A binder for this site has to satisfy two kinds of chemistry at once: aromatic side chains that offer nonpolar surface, and charged groups that are costly to take out of water without a partner. The target is a Nudix hydrolase domain-containing protein from Actinomycetes, possibly a single domain of it, and the binder is a helical minibinder of 84 residues.

Target sequence: MRGDGNGFVSGSDGVRRWGKFGSAGLFLVSRAGTVLMQHRAAWTNAGGTWALPGGARDSHETAREAALREAQEETGIDVDQVRIVSEVVTTRVDGWTYTTVIGHCDDELEVTPNAESEELAWVNVNNLKKLPLLSPFANSLPILIQRGMHEG

Starting binder: SEGERRLRYYDQIAGDPALRESFLAIVREDARRDPRFARSLEAVRARARRRGFTDEDFFEYLFFGYVGSSPRIEREVERLVEAA

Computed backbone of the complex, before any changes:
Amino acid sequence: MRGDGNGFVSGSDGVRRWGKFGSAGLFLVSRAGTVLMQHRAAWTNAGGTWALPGGARDSHETAREAALREAQEETGIDVDQVRIVSEVVTTRVDGWTYTTVIGHCDDELEVTPNAESEELAWVNVNNLKKLPLLSPFANSLPILIQRGMHEG
Amino acid sequence: SEGERRLRYYDQIAGDPALRESFLAIVREDARRDPRFARSLEAVRARARRRGFTDEDFFEYLFFGYVGSSPRIEREVERLVEAA
Repeated sequence: MRGDGNGFVSGSDGVRRWGKFGSAGLFLVSRAGTVLMQHRAAWTNAGGTWALPGGARDSHETAREAALREAQEETGIDVDQVRIVSEVVTTRVDGWTYTTVIGHCDDELEVTPNAESEELAWVNVNNLKKLPLLSPFANSLPILIQRGMHEG
Repeated sequence: SEGERRLRYYDQIAGDPALRESFLAIVREDARRDPRFARSLEAVRARARRRGFTDEDFFEYLFFGYVGSSPRIEREVERLVEAA
């Protein structure tokens, strides 16, 4: 069942979205109010935008399992240092969903850069709108800030 | 629509071994000319293998990402399909 989520789903809007069982990403907020962000490689879909670490969910995974797995694979963070706060379906189109998993950590976790993306960075939440954000993430940002920054 | 046109190109290219090789030759030439692209592509391919992508899964992922990334690349793909 590993990898059974790999694949595009075509929406009625003509847009293809990755993840046969939907996708999940990690909105990870440090004590200082910084968020772990990924600068997407130019050659990928929506290349050059900034987005959360994330990817397709496999059928046996929960959204939080997929988000943590993808974050570890893409950024190298120690997922044992992440405390899951909640999750929100932040995009839904024709049954396809993207679930944003909200997590907290104390200090900014060490990242292990790789050649996959242009850059990995901890970005102060107040500066996120200054980046060229992936549109669905940008649209979701108000609820993610409301739920993730001050709920505790 | 643009999405429907790219899907038609994909169907034609993926279904024809000669067109697949021509498309991959375009990708390989770009990788030869751009080390950052080459490293990123190889890193993504390596992770895809660990995630259980079949060769067809990765080809589809590459096609829609790569073709959608640049008007130049989309035009090269269009020429490839028209020449067939």

All structures and binding effects here are computed, and would need experiments to confirm them. Each step edits the working design, the best binder so far.

Step 1 is F53→W/E60→Q. The binder's loop residue F53 rests against target N6 and W18, while E60, on helix 4, touches target F8 and forms a salt bridge with R16. Computationally, the binder carrying these edits binds unfavorably compared with the working design. It yields no reliable model of the complex. The larger ring or the lost charge could be responsible.

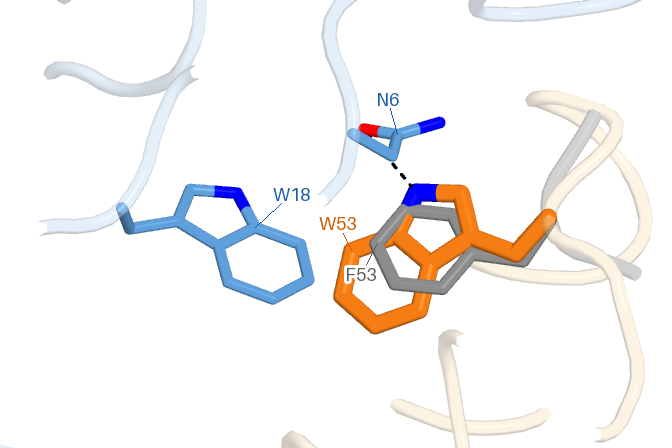
F53→W beside target N6 and W18, with the old side chain gray, the new one orange and target residues blue. The close-ups each come from a single predicted structure, whose polar contacts are dashed; only those that persist from model to model count as bonds in the text.

Step 2 is R47→S/E60→L. From helix 3, binder R47 forms salt bridges with target E70, E73, E74 and E116, and binder E60 pairs with target R16. Adding these edits should make binding much weaker. The variant cannot be placed with confidence, plausibly because it gives up charge pairing at two separate patches.

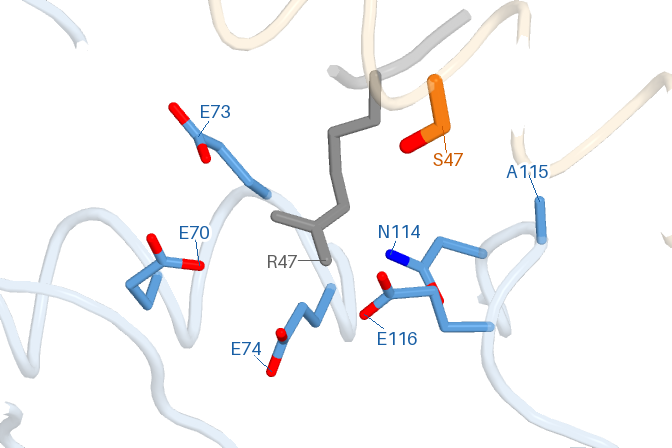
R47→S near target E70, E73, E74 and E116.

Step 3 is S40→N/E60→D. Binder S40, on helix 3, hydrogen-bonds to target W43 and the backbone of E116, and binder E60 meets target F8 and R16. Swapping in this pair is predicted to leave a far weaker binder. The new contacts are unresolved. Aspartate keeps the charge but may fall short of target R16, or asparagine may not fit where serine does.

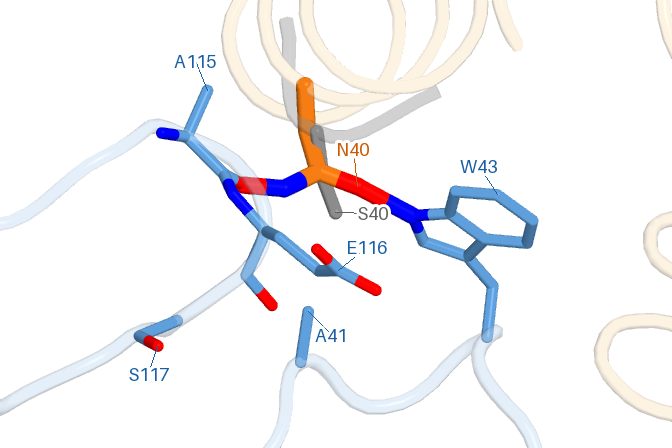
S40→N near target W43 and E116.

Step 4 is R36→A/F37→L, both on helix 3. Binder R36 pairs with target E118, and binder F37 lies against target W43. The predicted effect on binding, relative to the working design, is to reduce it. No dependable pose emerges, so the missing salt bridge and the missing aromatic ring both remain candidate causes.

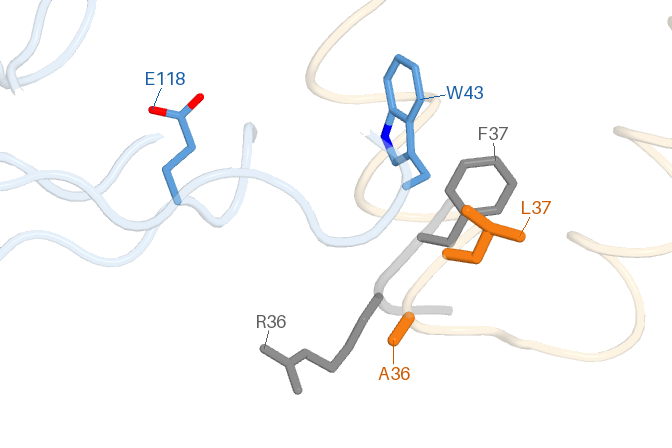
R36→A/F37→L with target W43 and E118.

Step 5 is V44→F/R47→W. Binder V44, on helix 3, sits against target W43 and E116, and binder R47 faces the target's glutamate cluster. For this variant, the computed strength of binding shrinks sharply. Its position on the target is uncertain, but bulky neutral rings seem a poor match for closely spaced carboxylates.

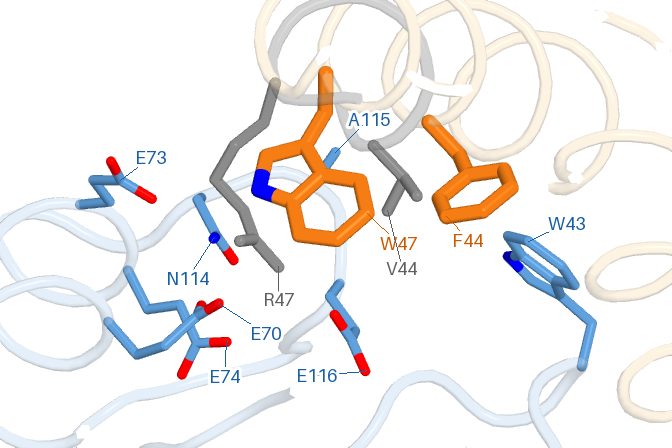
V44→F/R47→W with target W43, E70, E73, E74 and E116.

Step 6 is R50→E/Y66→F. The backbone of binder R50, on helix 3, hydrogen-bonds to target R2, and binder Y66, on helix 4, shares a backbone-to-backbone hydrogen bond with target W43. If these edits are made, the binder is expected to bind much worse. There is no trustworthy structure to inspect. Backbone bonds could survive either edit, so repulsion between the new glutamate and the target's acids is one possibility, and loss of the tyrosine hydroxyl another.

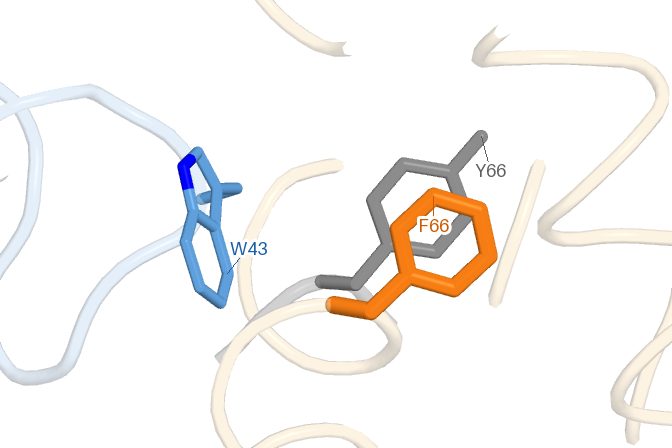
Y66→F beside target W43.

Step 7 is R39→F/R50→D. Binder R39, on helix 3, only grazes target A115, and binder R50 has its backbone bond to target R2. Computationally, this variant binds less favorably than the working design, and its contacts cannot be assigned. Removing two arginines and adding an acid probably makes helix 3 less attractive to an acidic surface.

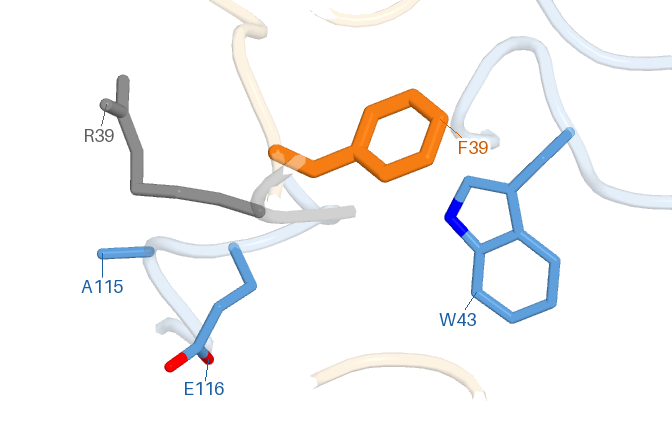
R39→F near target W43, A115 and E116.

Step 8 is L62→A/G65→I, both on helix 4. Binder L62 leans on target W43, and binder G65 just brushes target W43, T44 and N45. Adding these edits should make binding much tighter, and the variant becomes the working design. Neither new residue holds a steady target contact. Elsewhere, binder R36 trades its salt bridge with target E118 for packing against W43, binder R47 settles against target E116, binder R50 nears the like-charged target R69, and binder S40 loses its hydrogen bonds to the target. These contacts do not explain the gain. Replacing a flexible glycine may steady the helix, but neither edit is tested alone.

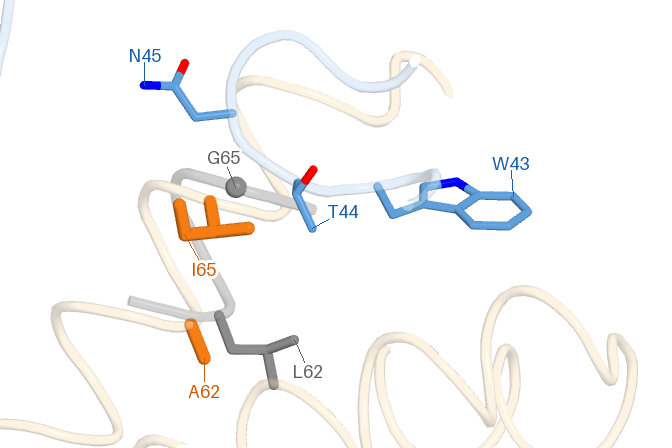
L62→A/G65→I with target W43, T44 and N45.

Step 9 is R47→L/S69→G. Binder R47 now pairs with target E74 and E116, and binder S69, on helix 4, touches target W43. Swapping in these residues is predicted to leave a much weaker binder, with no well-defined pose. Leucine cannot compensate the charge of the carboxylates, which makes it a likely cause.

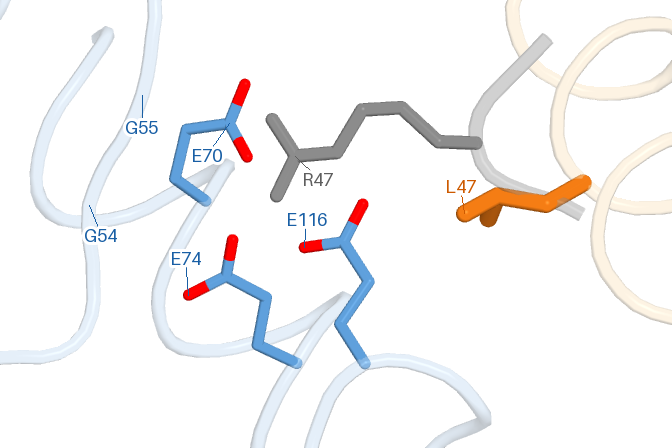
R47→L near target G54, E70, E74 and E116.

Step 10 is G3→R/R47→L. Binder G3, on helix 1, scarcely reaches target G14, while binder R47 bridges to target E74 and E116. What this variant does to modelled binding is reduce it greatly. Its placement is also uncertain. The edit shared with step 9 points toward position 47, and an arginine added on another helix appears to be no substitute.

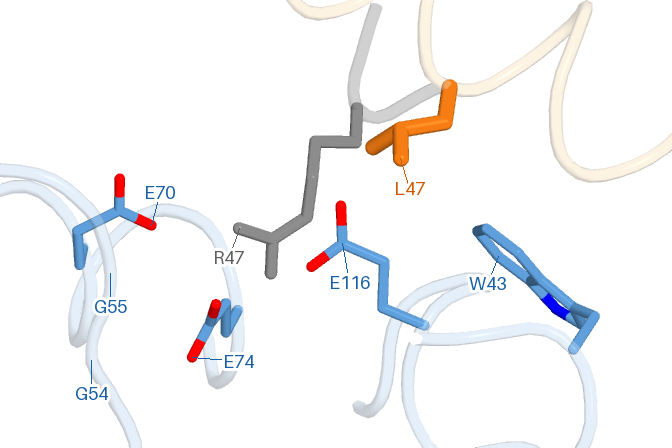
R47→L with target W43, E70, E74 and E116.

Step 11 is Y61→I/Y66→W. On helix 4, binder Y61 lies against target W18, and binder Y66 now lies against target W43. For this variant, predicted binding strength falls steeply, and no clear arrangement is found. Isoleucine may cover a tryptophan less well than a flat ring does, or the larger ring at position 66 may crowd the interface.

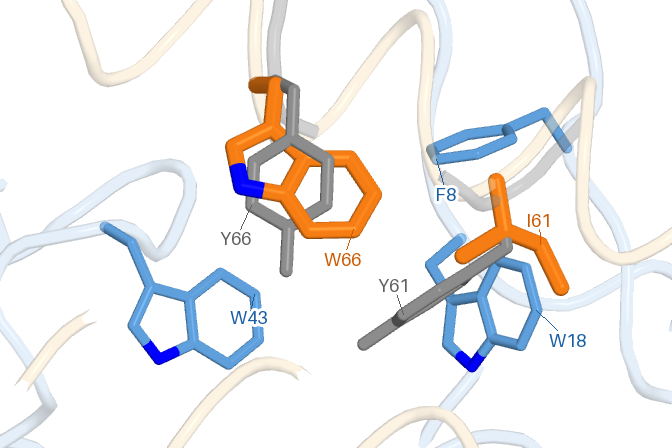
Y61→I/Y66→W with target F8, W18 and W43.

Step 12 is R36→L/R50→G. Binder R36 rests on target W43. Binder R50 keeps its backbone bond to target R2 and, despite nearby target R69, now forms salt bridges with E70, E73, E74 and E116. With these edits, the binder is expected to bind far worse. The model gives no reliable contacts. Glycine removes the charge facing that cluster and may loosen the helix, though the leucine could also contribute.

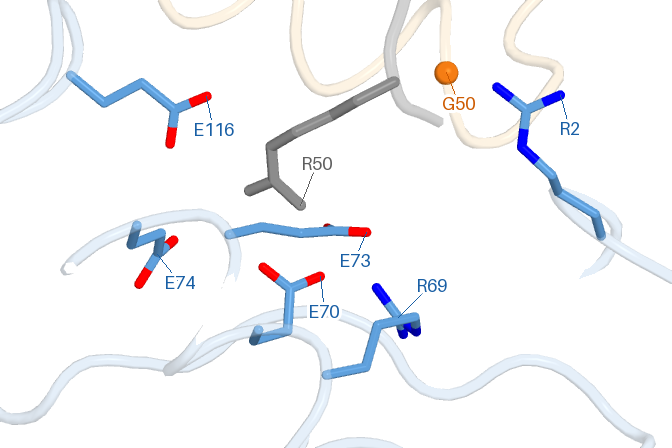
R50→G, laid onto the earlier design's pose, near target R2, R69, E70, E73, E74 and E116.

Step 13 is L7→A/F64→L. Binder L7, on helix 1, lightly touches target R16, and binder F64, on helix 4, covers target F8 and R16. Computationally, the binder carrying this pair binds very unfavorably compared with the working design. No convincing complex results. Both side chains shrink, and leucine may be a poor replacement for a ring against flat phenyl and guanidinium groups.

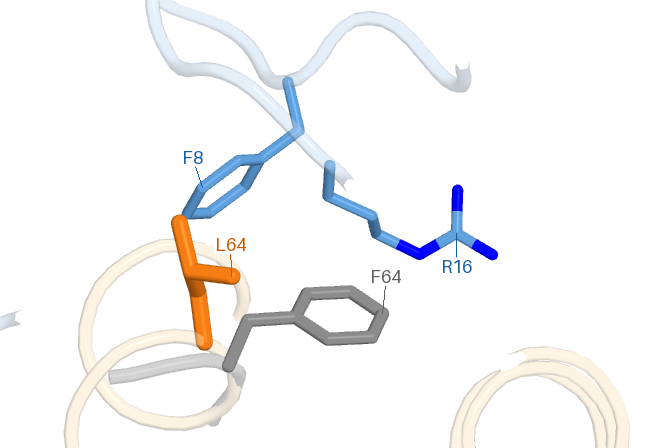
F64→L, laid onto the earlier design's pose, beside target F8 and R16.

Step 14 is D57→E/S69→G. Binder D57, on helix 4, touches and hydrogen-bonds to target N6, and binder S69 contacts target W43. Adding these edits should make binding tighter, and both are carried forward. E57 keeps the same contacts with target N6, while G69 only skims target W43, T44 and N45. Binder S40 gains a hydrogen bond to the backbone of target A42, and binder R51 gains a salt bridge with target E70 while nearing the like-charged R2. A small shift in seating may underlie the gain. The glycine's presence here also suggests that R47→L drives the loss in step 9.

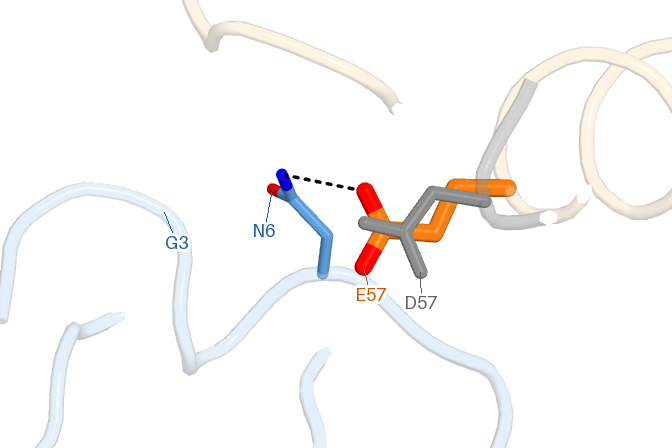
D57→E beside target G3 and N6.

Step 15 is D34→N/Y66→I. The binder's loop residue D34 and its Y66 both touch target W43. Swapping in this pair is predicted to leave a weaker binder. N34 has no lasting target contact, while I66 stays against target W43. Binder V44 and I65 join it there, and binder R36 lets go. The rearranged packing may suit the tryptophan less well, but the contacts give no clear cause.

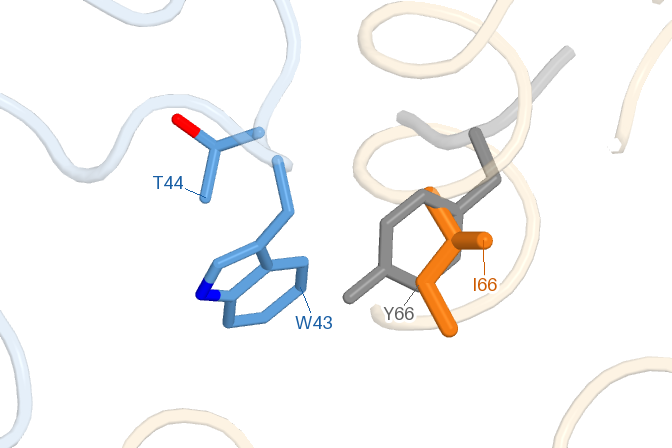
Y66→I beside target W43 and T44.

Step 16 is R47→H/I65→F. In the working design, binder R47 pairs with target E70, E74 and E116 and hydrogen-bonds to the backbone of G54. Binder I65 now lies against target T44 and N45, sharing a backbone hydrogen bond with the latter. For this variant, the computed strength of binding shrinks greatly. F65 keeps the T44 contact and the backbone bond, but H47 hardly reaches target E70 and E116. Binder R50 also loses its salt bridge with target E70, and binder S40 moves from target A42 to W43. Histidine, shorter and mostly neutral, probably cannot do the arginine's job.

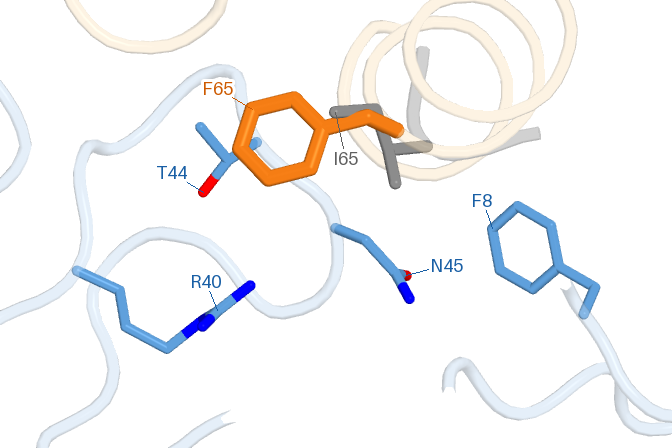
I65→F near target F8, R40, T44 and N45.

Step 17 is E60→Q/Y61→R. Binder E60 meets target F8 and R16, and binder Y61 rests on target W18. If these edits are made, the binder should bind much worse. The pose is unresolved. Losing an acid and adding a base near target R16 may turn attraction into repulsion, and the aromatic partner of target W18 is gone too.

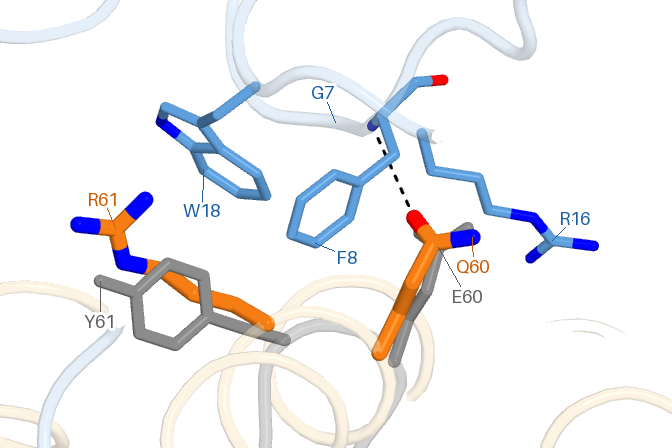
E60→Q/Y61→R with target G7, F8, R16 and W18.

Step 18 is Y66→L/I73→L. Binder Y66 touches target W43, while binder I73, on helix 5, has no steady target contact. Computationally, this variant binds favorably compared with the working design, and replaces it. Neither leucine holds a steady contact with the target. Binder R36 gains a hydrogen bond to the backbone of target A41, and binder R39 to the backbones of target A115 and S117. Binder F37, S40 and A43 lose contacts with target W43, A42 and E116, respectively. The benefit appears indirect, perhaps from repacking that repositions helix 3, and cannot be assigned to either edit.

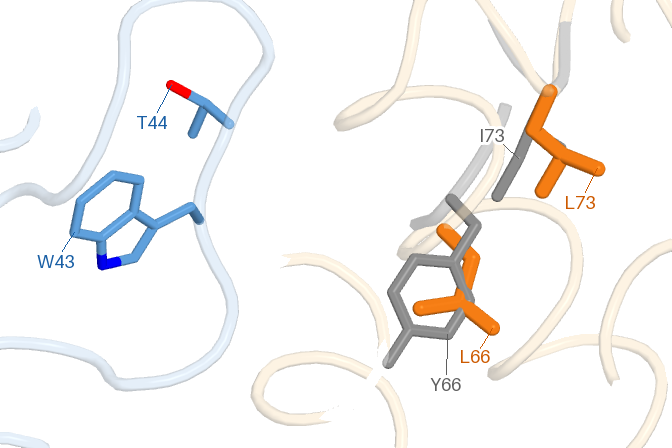
Y66→L/I73→L with target W43 and T44.

The best design overall carries D57→E/L62→A/G65→I/Y66→L/S69→G/I73→L. It is predicted to bind far better than the starting binder, and its interface is modelled with confidence.

Final binder: SEGERRLRYYDQIAGDPALRESFLAIVREDARRDPRFARSLEAVRARARRRGFTDEEFFEYAFFILVGGSPRLEREVERLVEAA

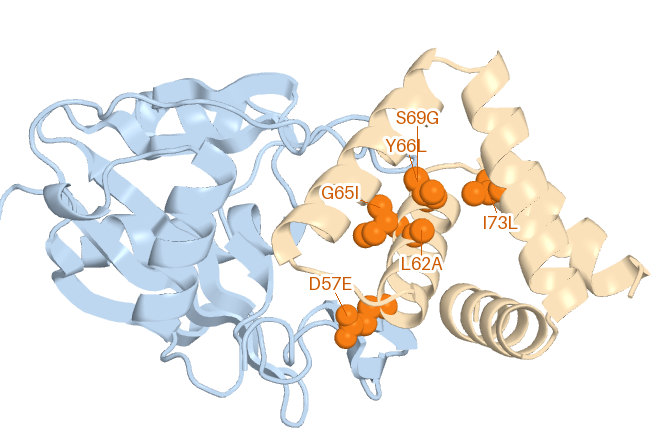
The whole final complex, with the target pale blue, the binder pale orange and side chains that differ from the start as orange spheres.

The predictions favor a binder that meets two neighboring patches with different chemistry. At the acidic patch, target E70, E73, E74 and E116, they favor long, positive side chains on helix 3. Binder R47 has the strongest support, since every variant replacing it fares far worse, and every variant lacking binder R50 also loses ground. In the final model, binder R51 extends the network to target D58, while binder R36 and R39 pair with target E118 and bond to nearby loop backbone.

At target N6, F8, R16 and W18, the predictions favor the original aromatic rings at binder positions 53, 61 and 64, glutamate at 60 to reach target R16, and a hydrogen-bonding side chain at 57. Near the target's W43 loop there is more freedom: alanine at binder position 62, isoleucine at 65, leucine at 66 and glycine at 69 all accompany predicted gains, probably through how the binder sits more than through their own contacts.

Because every edit comes in a pair, these preferences for single positions are inferences. The changes to avoid, by these predictions, are neutral or acidic replacements for the arginines facing the glutamate cluster, a shortened or neutralized acid at binder position 60, and loss of the rings that cover target F8 and W18.